# Substitutions in a minibinder against shikimate kinase

The target was shikimate kinase from Actinomycetota.

Target sequence: MRVLLTGMSGVGKSTLVQELRRRGHTAYDADDDGFSEPRADGRWGWRLQPVRDLLERHDHGLLFFAGCSEEQAQLTFDVRVLLTAPEALLVERLRERRSNPYGRNASERAQVLDDLATVEPLLRRSADLIVDTTASPADVADAVLRHVRAGAAP

Starting binder sequence: MVERRPRGEDDEEVDILLIFELRVRNRFKHFLSSLPDDTSYSEAVRAFESLVFDVVDSFPDEFRESILPLARAALKRYFKRLRDALEERRRR

Folding the sequences together gives this model.
Amino acid sequence: MRVLLTGMSGVGKSTLVQELRRRGHTAYDADDDGFSEPRADGRWGWRLQPVRDLLERHDHGLLFFAGCSEEQAQLTFDVRVLLTAPEALLVERLRERRSNPYGRNASERAQVLDDLATVEPLLRRSADLIVDTTASPADVADAVLRHVRAGAAP
Amino acid sequence: MVERRPRGEDDEEVDILLIFELRVRNRFKHFLSSLPDDTSYSEAVRAFESLVFDVVDSFPDEFRESILPLARAALKRYFKRLRDALEERRRR
Repeated sequence: MRVLLTGMSGVGKSTLVQELRRRGHTAYDADDDGFSEPRADGRWGWRLQPVRDLLERHDHGLLFFAGCSEEQAQLTFDVRVLLTAPEALLVERLRERRSNPYGRNASERAQVLDDLATVEPLLRRSADLIVDTTASPADVADAVLRHVRAGAAP
Repeated sequence: MVERRPRGEDDEEVDILLIFELRVRNRFKHFLSSLPDDTSYSEAVRAFESLVFDVVDSFPDEFRESILPLARAALKRYFKRLRDALEERRRR
């Protein structure tokens, strides 16, 4: 079962991937694990064929793939999970990131606000599960695992 | 809070709209970062408008009626952000 973990920048995708790995699950973050690259048109996007190969090689159990890019709609995931957080928390999390300077200036904050008004509503419409990340990483992982295991078991 | 949603028959259209919004968003970021410092607002508006309609034209015609309202809304949002960004550059 192939699970997409998607959502806005700063929502907690990498943290959830780390928690799932700590529990022994196969989980990837598109940016952290080398599945993203600068594209010819200058955008930061997924390396589509490597991601497709990863998903196709998976033959049983759970595989989690975290990210948000236009390529996600070109791939087949069995479950699409949207991670959410209140706007104020997203802005604060991006301001605090030392390894990712996005969200540190007015233009980047304006982009986050626009994405919440435009992209996130569409992610909600395409999601099978929506999970609020104001809970602890452990509780978020429990909620995701409970959902995907219930679907797999029956 | 956890919400569970069954998939509807309109999932393909929602995916198309999602791709459109993400593509325009990413094109704006690249456009703004690549824009020469001496570009006038009217030049920038014309160039970005052309880019957005090139994106519209890259989608199948059957989705055009759904995409055009998003394209018009995107132009309104990004023209404002373009003006703000160019004003900020002049103050530096």

Every structure and binding outcome here was computed, and none was measured.

## 1. V14M and L22M

Set against the starting design, the V14M/L22M candidate was predicted to bind less well. In binder helix 1, M14 lay against target R125 as valine had, and M22 added target C68 to leucine's contacts with S69, E70 and V119. The binder's N-terminal loop, however, let go of target L129 and H147.

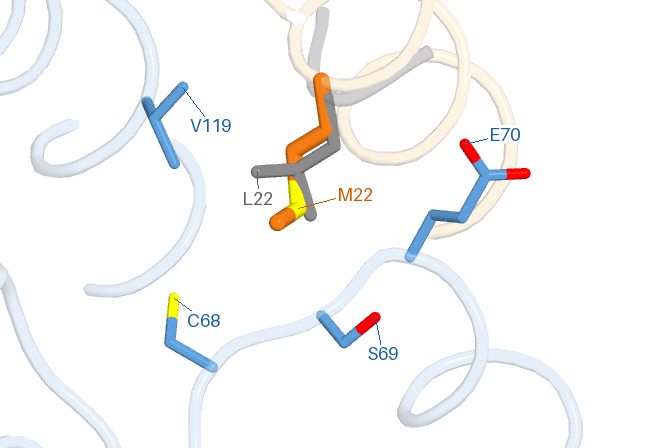
L22M beside target C68, S69, E70 and V119, with the old side chain gray, the new one orange and target residues blue. These views use one predicted model apiece and draw its polar contacts as dashes; the discussion ignores those that don't recur across predictions.

## 2. R7I, V14A and N26T

With R7I, V14A and N26T introduced, the predicted verdict was impairment. Binder A14 and T26 kept their contacts with target R125 and R43. In the N-terminal loop, isoleucine could not replace R7's salt bridge to target D128 or its hydrogen bonds to the backbone of F77 and D78, a loss that may have outweighed new polar contacts elsewhere.

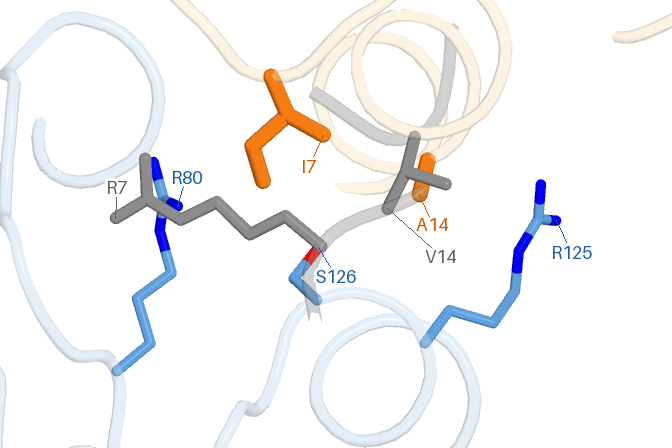
R7I and V14A near target R80, R125 and S126, with the old binder laid onto the new pose.

## 3. R5S, V14I and R81F

R5S, V14I and R81F gave a worse binder in the prediction. Binder S5 preserved arginine's hydrogen bonds, and I14 added target S126. In helix 3, F81 rested on target A110 and D114 but gave up the hydrogen bond to Q111 and the salt bridge to D114. Binder R77 took up that bridge, so the cause remained unclear.

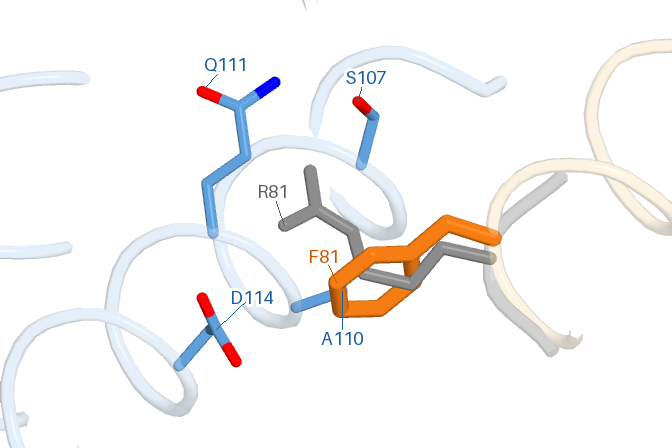
R81F with target S107, A110, Q111 and D114.

## 4. R5Q, K29R and L32M

Modelling placed R5Q/K29R/L32M about level with the incumbent, still the starting design. Binder Q5 retained the hydrogen bonds to the backbone of target R124 and D128 and added A127. R29 only grazed target Q111, like the lysine before it, and position 32 stayed clear of the target.

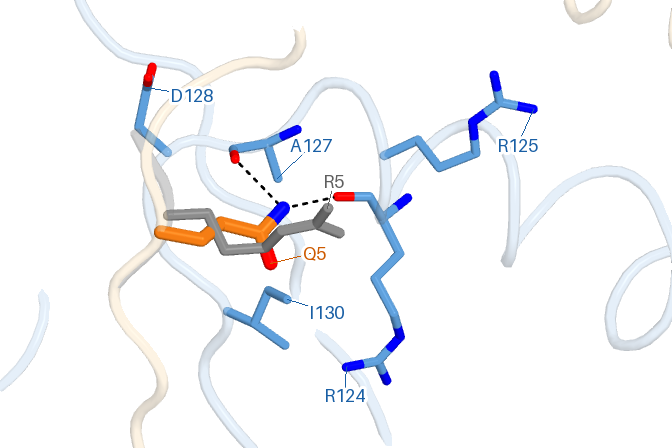
R5Q with target R124, R125, A127, D128 and I130.

## 5. L18Y and I19R

Built from the incumbent, the L18Y/I19R candidate was the weaker predicted binder. Binder Y18 kept leucine's contacts with target L122 and L123, reached C68 and V119, and hydrogen-bonded to Q72 and the S69 backbone. R19 extended beyond target A73 to E70 and Q74. These gains did not explain the decline, though burying polar groups can cost more than their new bonds repay.

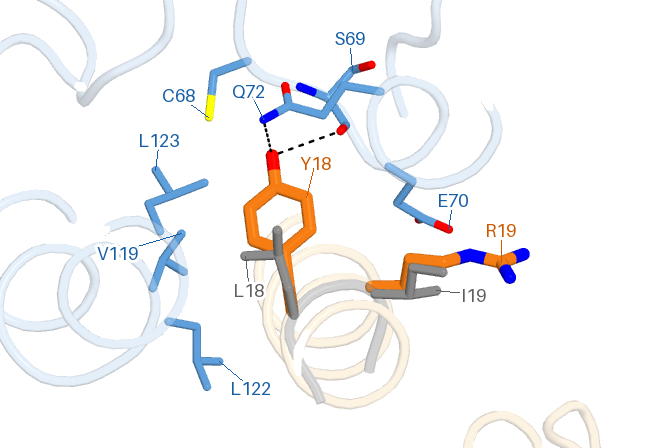
L18Y and I19R with target C68, S69, E70, Q72, V119, L122 and L123.

## 6. V2N, L17N and E21N

The bottom line on V2N, L17N and E21N was much poorer predicted binding, with no dependable placement on the target. Binder V2 had touched target L129, while L17 and E21 had both covered L122. Short, polar asparagines were probably poor partners for these leucines, and may also have weakened helix 1.

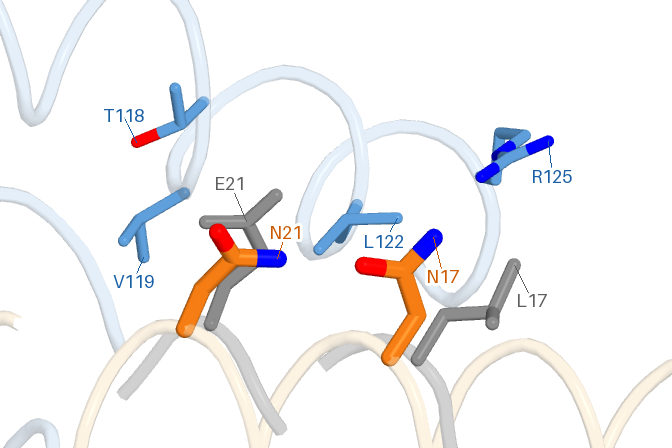
E21N and L17N with target T118, V119, L122 and R125.

## 7. E3D and R81E

Compared with the incumbent, E3D/R81E was computed to be far inferior, and its position on the target was uncertain. Binder E3 had formed a salt bridge with target R124, which a shorter aspartate might not reach. R81E put a negative charge where arginine had paired with target D114, plausibly turning attraction into repulsion.

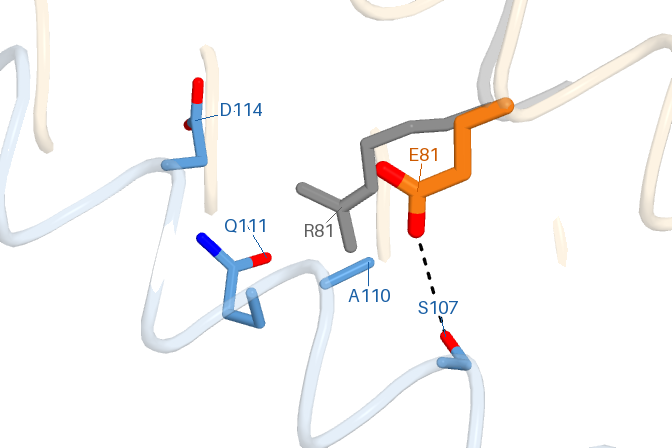
R81E with target S107, A110, Q111 and D114.

## 8. L18F, L22P and K29R

Introducing L18F, L22P and K29R brought severe predicted impairment and no reliable complex. Proline was the likeliest cause: it lacks a backbone NH and could disrupt binder helix 1 just where L22 had met target S69, E70 and V119. The effects of the other two substitutions could not be separated out.

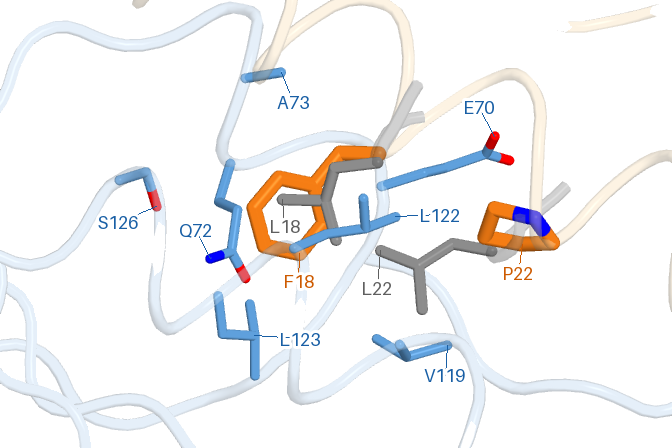
L18F and L22P with target E70, Q72, A73, V119, L122, L123 and S126.

## 9. L22R, R25N and R81Q

L22R, R25N and R81Q made a far worse predicted binder, with no settled binding mode. The candidate put a charge at the binder position facing hydrophobic target V119. It also removed the arginines that had paired with target D115 and D114, possibly leaving that acidic patch poorly matched.

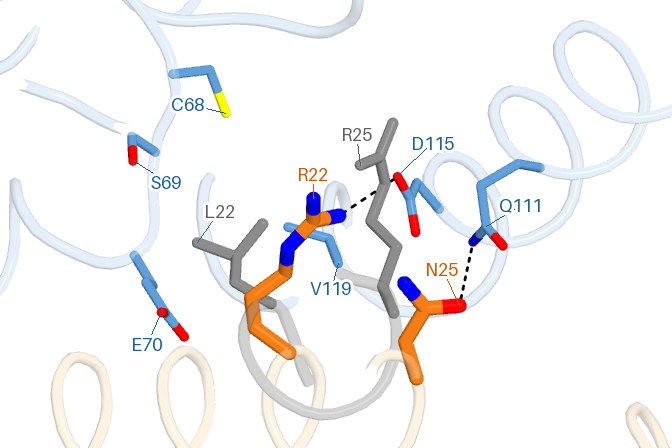
L22R and R25N with target C68, S69, E70, Q111, D115 and V119.

## 10. V14N, L18F and H30Y

The prediction put V14N/L18F/H30Y above the incumbent, which it replaced. Binder F18 kept target L122 and L123 and spread onto C68, S69, E70, Q72 and V119. N14 stayed against target R125 and added a hydrogen bond to the L122 backbone, while Y30 rested on target D41 without histidine's hydrogen bond.

Phenylalanine may have filled the site without the cost of burying tyrosine's hydroxyl, but neither ring was tested alone.

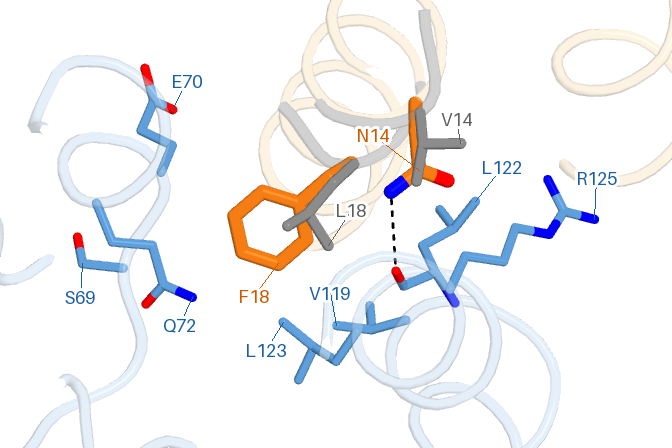
L18F and V14N with target S69, E70, Q72, V119, L122, L123 and R125.

## 11. R4F and E21Y

Derived from the new incumbent, R4F/E21Y was expected to be the weaker binder. Binder position 4 made no lasting contact before or after. Y21 hydrogen-bonded to target Q111, D115 and the D114 backbone, but left L122. Binder F18 also lost target L122, and L22 lost V119, suggesting that the polar gains came at the expense of hydrophobic packing.

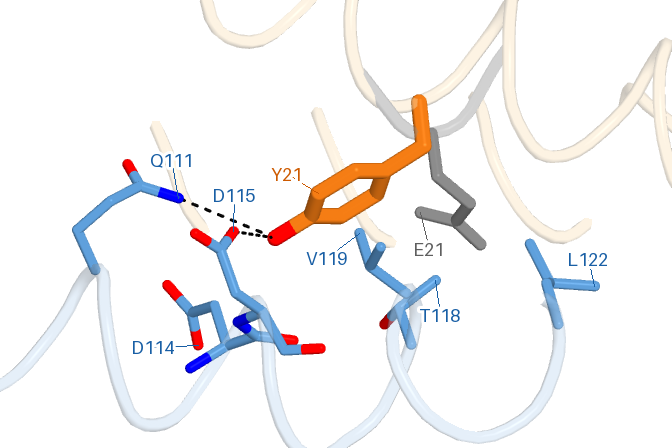
E21Y with target Q111, D114, D115, T118, V119 and L122.

## 12. K29R and R81M

For K29R with R81M, the upshot was improved predicted binding, and both were carried into the incumbent. Where binder K29 had merely brushed target Q111, R29 formed a salt bridge with D115 and hydrogen bonds to N105 and the Q111 backbone. M81 gave up arginine's polar bonds but still lay against target A110 and D114. Binder L32 newly met target N105 and A106.

K29R had made none of these bonds in candidate 4, so its contribution probably depended on the surrounding substitutions.

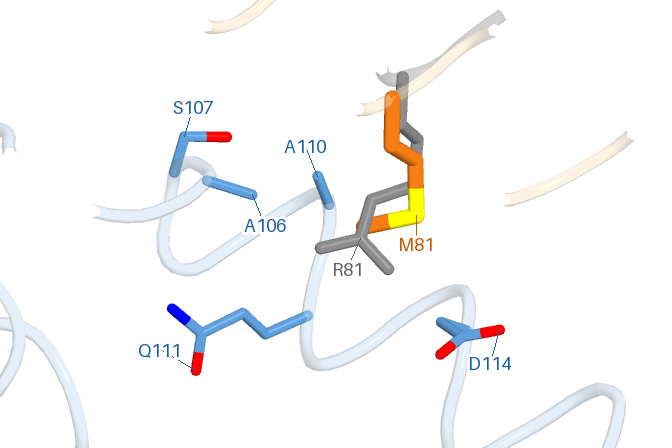
R81M with target A106, S107, A110, Q111 and D114.

## 13. F28Y and E49R

Against the updated incumbent, F28Y/E49R was predicted to be inferior. Neither binder position had engaged the target, and afterwards Y28 only skimmed target Q111 while R49, in helix 2, stayed away. The effect was presumably indirect: binder R29 lost its hydrogen bonds to target N105 and Q111, and E21 left L122.

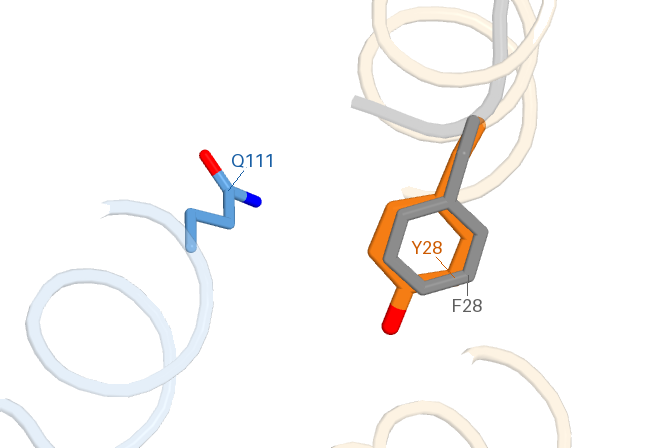
F28Y beside target Q111.

## 14. E3D, R4L and E21Y

With E3D, R4L and E21Y in place, the computed verdict was severe impairment. Binder positions 3 and 4 had little contact to lose. Y21 again traded target L122 for D114, D115 and neighboring residues, and the binder shifted. Its F18 lost target L122, its R29 lost the hydrogen bonds to N105 and Q111, and its R23 approached the like-charged target R43.

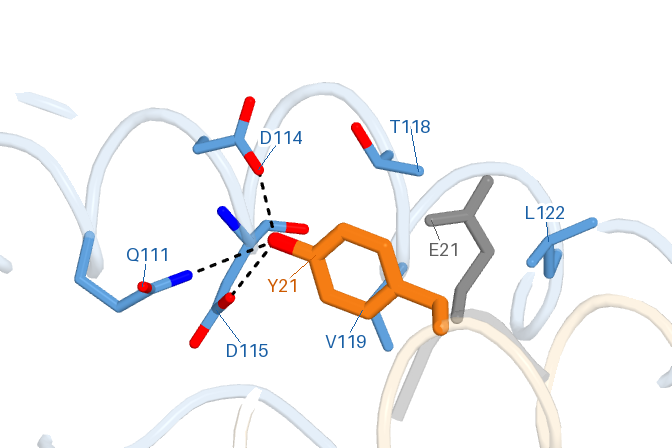
E21Y with target Q111, D114, D115, T118, V119 and L122.

## 15. N26Q, L35R and Y78H

N26Q, L35R and Y78H yielded a worse binder in the model. The longer binder Q26 settled against target R43 and hydrogen-bonded to the W44 backbone. However, R35 lost leucine's backbone hydrogen bond to target R104, and H78 lost tyrosine's bond to D114. The binder moved and R29's hydrogen bonds broke, so the losses probably outweighed the gain.

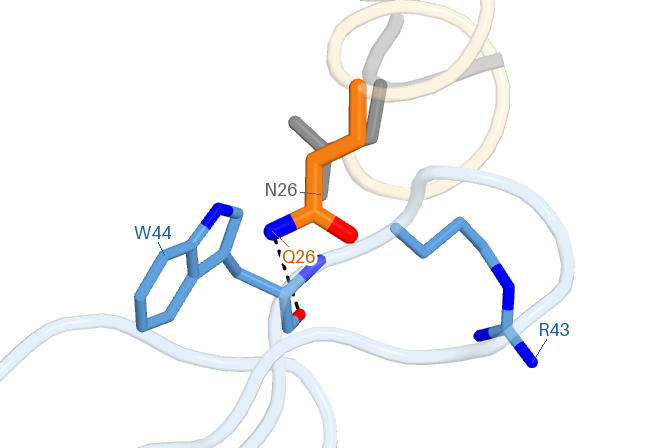
N26Q with target R43 and W44.

## 16. L17V, R23Y and R29T

Predictions placed L17V/R23Y/R29T far below the incumbent, without a trustworthy complex. The substitutions shortened a binder side chain resting on target L122 and removed the charges that paired with target E70 and D115. Valine and threonine, both branched near the backbone, may also have destabilized helix 1.

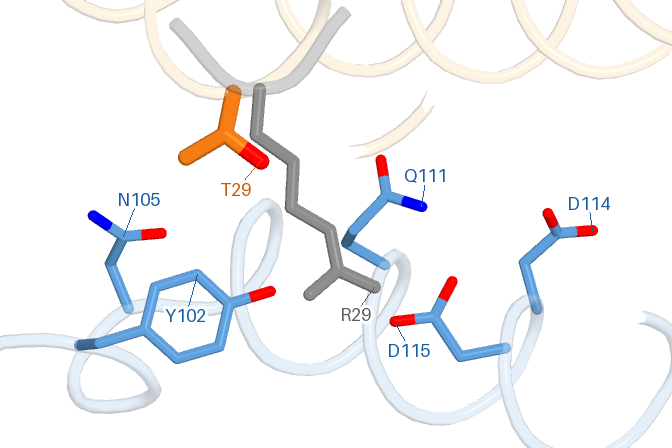
R29T with target Y102, N105, Q111, D114 and D115.

## 17. V2K, F18H and L32V

Made from the incumbent, V2K/F18H/L32V was by far the weaker predicted binder and could not be placed with confidence. Binder V2 no longer held the target, which pointed toward the other substitutions. Histidine put a smaller, polar ring where F18 had met target V119, L122 and L123, and V32 may have fallen short of target N105 and A106.

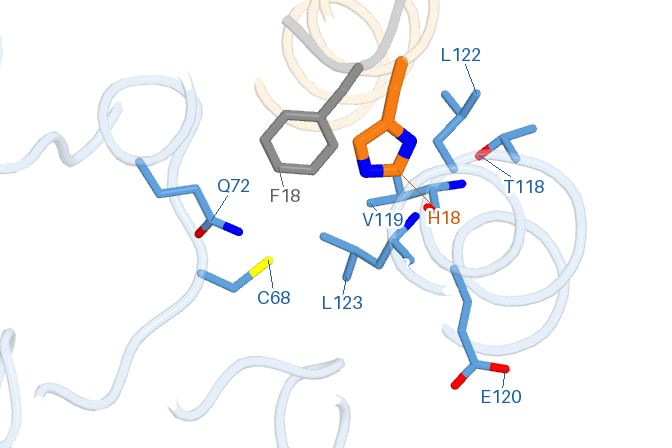
F18H with target C68, Q72, T118, V119, E120, L122 and L123, the variant laid onto the earlier design's pose.

## 18. E21Y and N26Q

The result for E21Y with N26Q was much poorer predicted binding. Binder Y21 hydrogen-bonded to target D115 and Q26 to the W44 backbone, but the binder shifted. Its F18 lost target L122, L22 lost V119, and R29 lost the hydrogen bond to N105. Once more, the new bonds seemed to displace more valuable contacts.

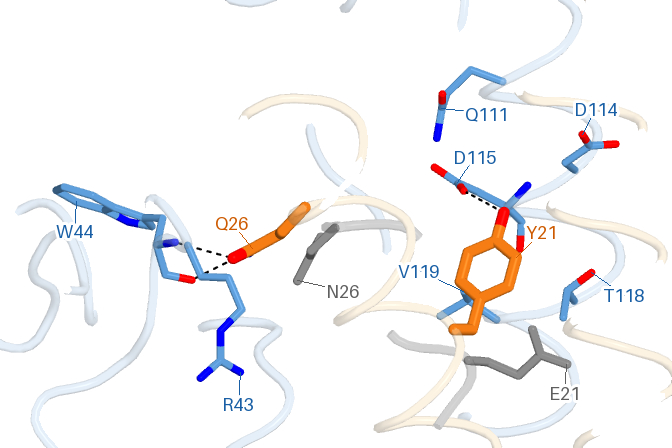
E21Y and N26Q with target R43, W44, Q111, D114, D115, T118 and V119.

## The final design and what the target favored

Candidate 12 was the best overall, carrying V14N, L18F, K29R, H30Y and R81M. It was predicted to bind far better than the start, with a confidently modelled interface.

Final binder sequence: MVERRPRGEDDEENDILFIFELRVRNRFRYFLSSLPDDTSYSEAVRAFESLVFDVVDSFPDEFRESILPLARAALKRYFKMLRDALEERRRR

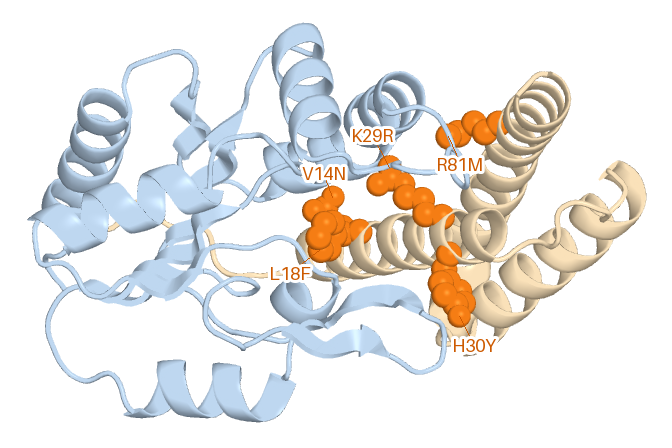
The whole final complex, with the target pale blue, the binder pale orange and the side chains that differ from the start as orange spheres.

The predictions favored a hydrophobic center on binder helix 1, with L17, F18 and L22 covering the target patch of V119, L122 and L123, and I19 against A73. Beside them, binder N14 hydrogen-bonded to the target L122 backbone and E21 lay along that leucine.

Around this center they favored long, positive side chains: binder R23 for target E70, R25 and R29 for D115, R27 for D41, and R77 for D114. Binder Y78 also hydrogen-bonded to target D114, and methionine served at position 81. Binder Y30 rested on target D41 and G42, L32 met N105 and A106, and S33, L35, D37 and R89 held target R104. The binder's N-terminal loop contributed little by the end.

The predictions disfavored candidates with tyrosine or histidine at binder position 18, methionine, proline or arginine at 22, glutamate at 81, or fewer arginines facing the target's acids. Every candidate with Y21 or Q26 also fell behind despite new hydrogen bonds. Since substitutions always came in groups, these preferences remained inferences, but they consistently favored keeping the packing on target L122 and V119, and binder R29's hydrogen bonds, over adding contacts that disturbed them.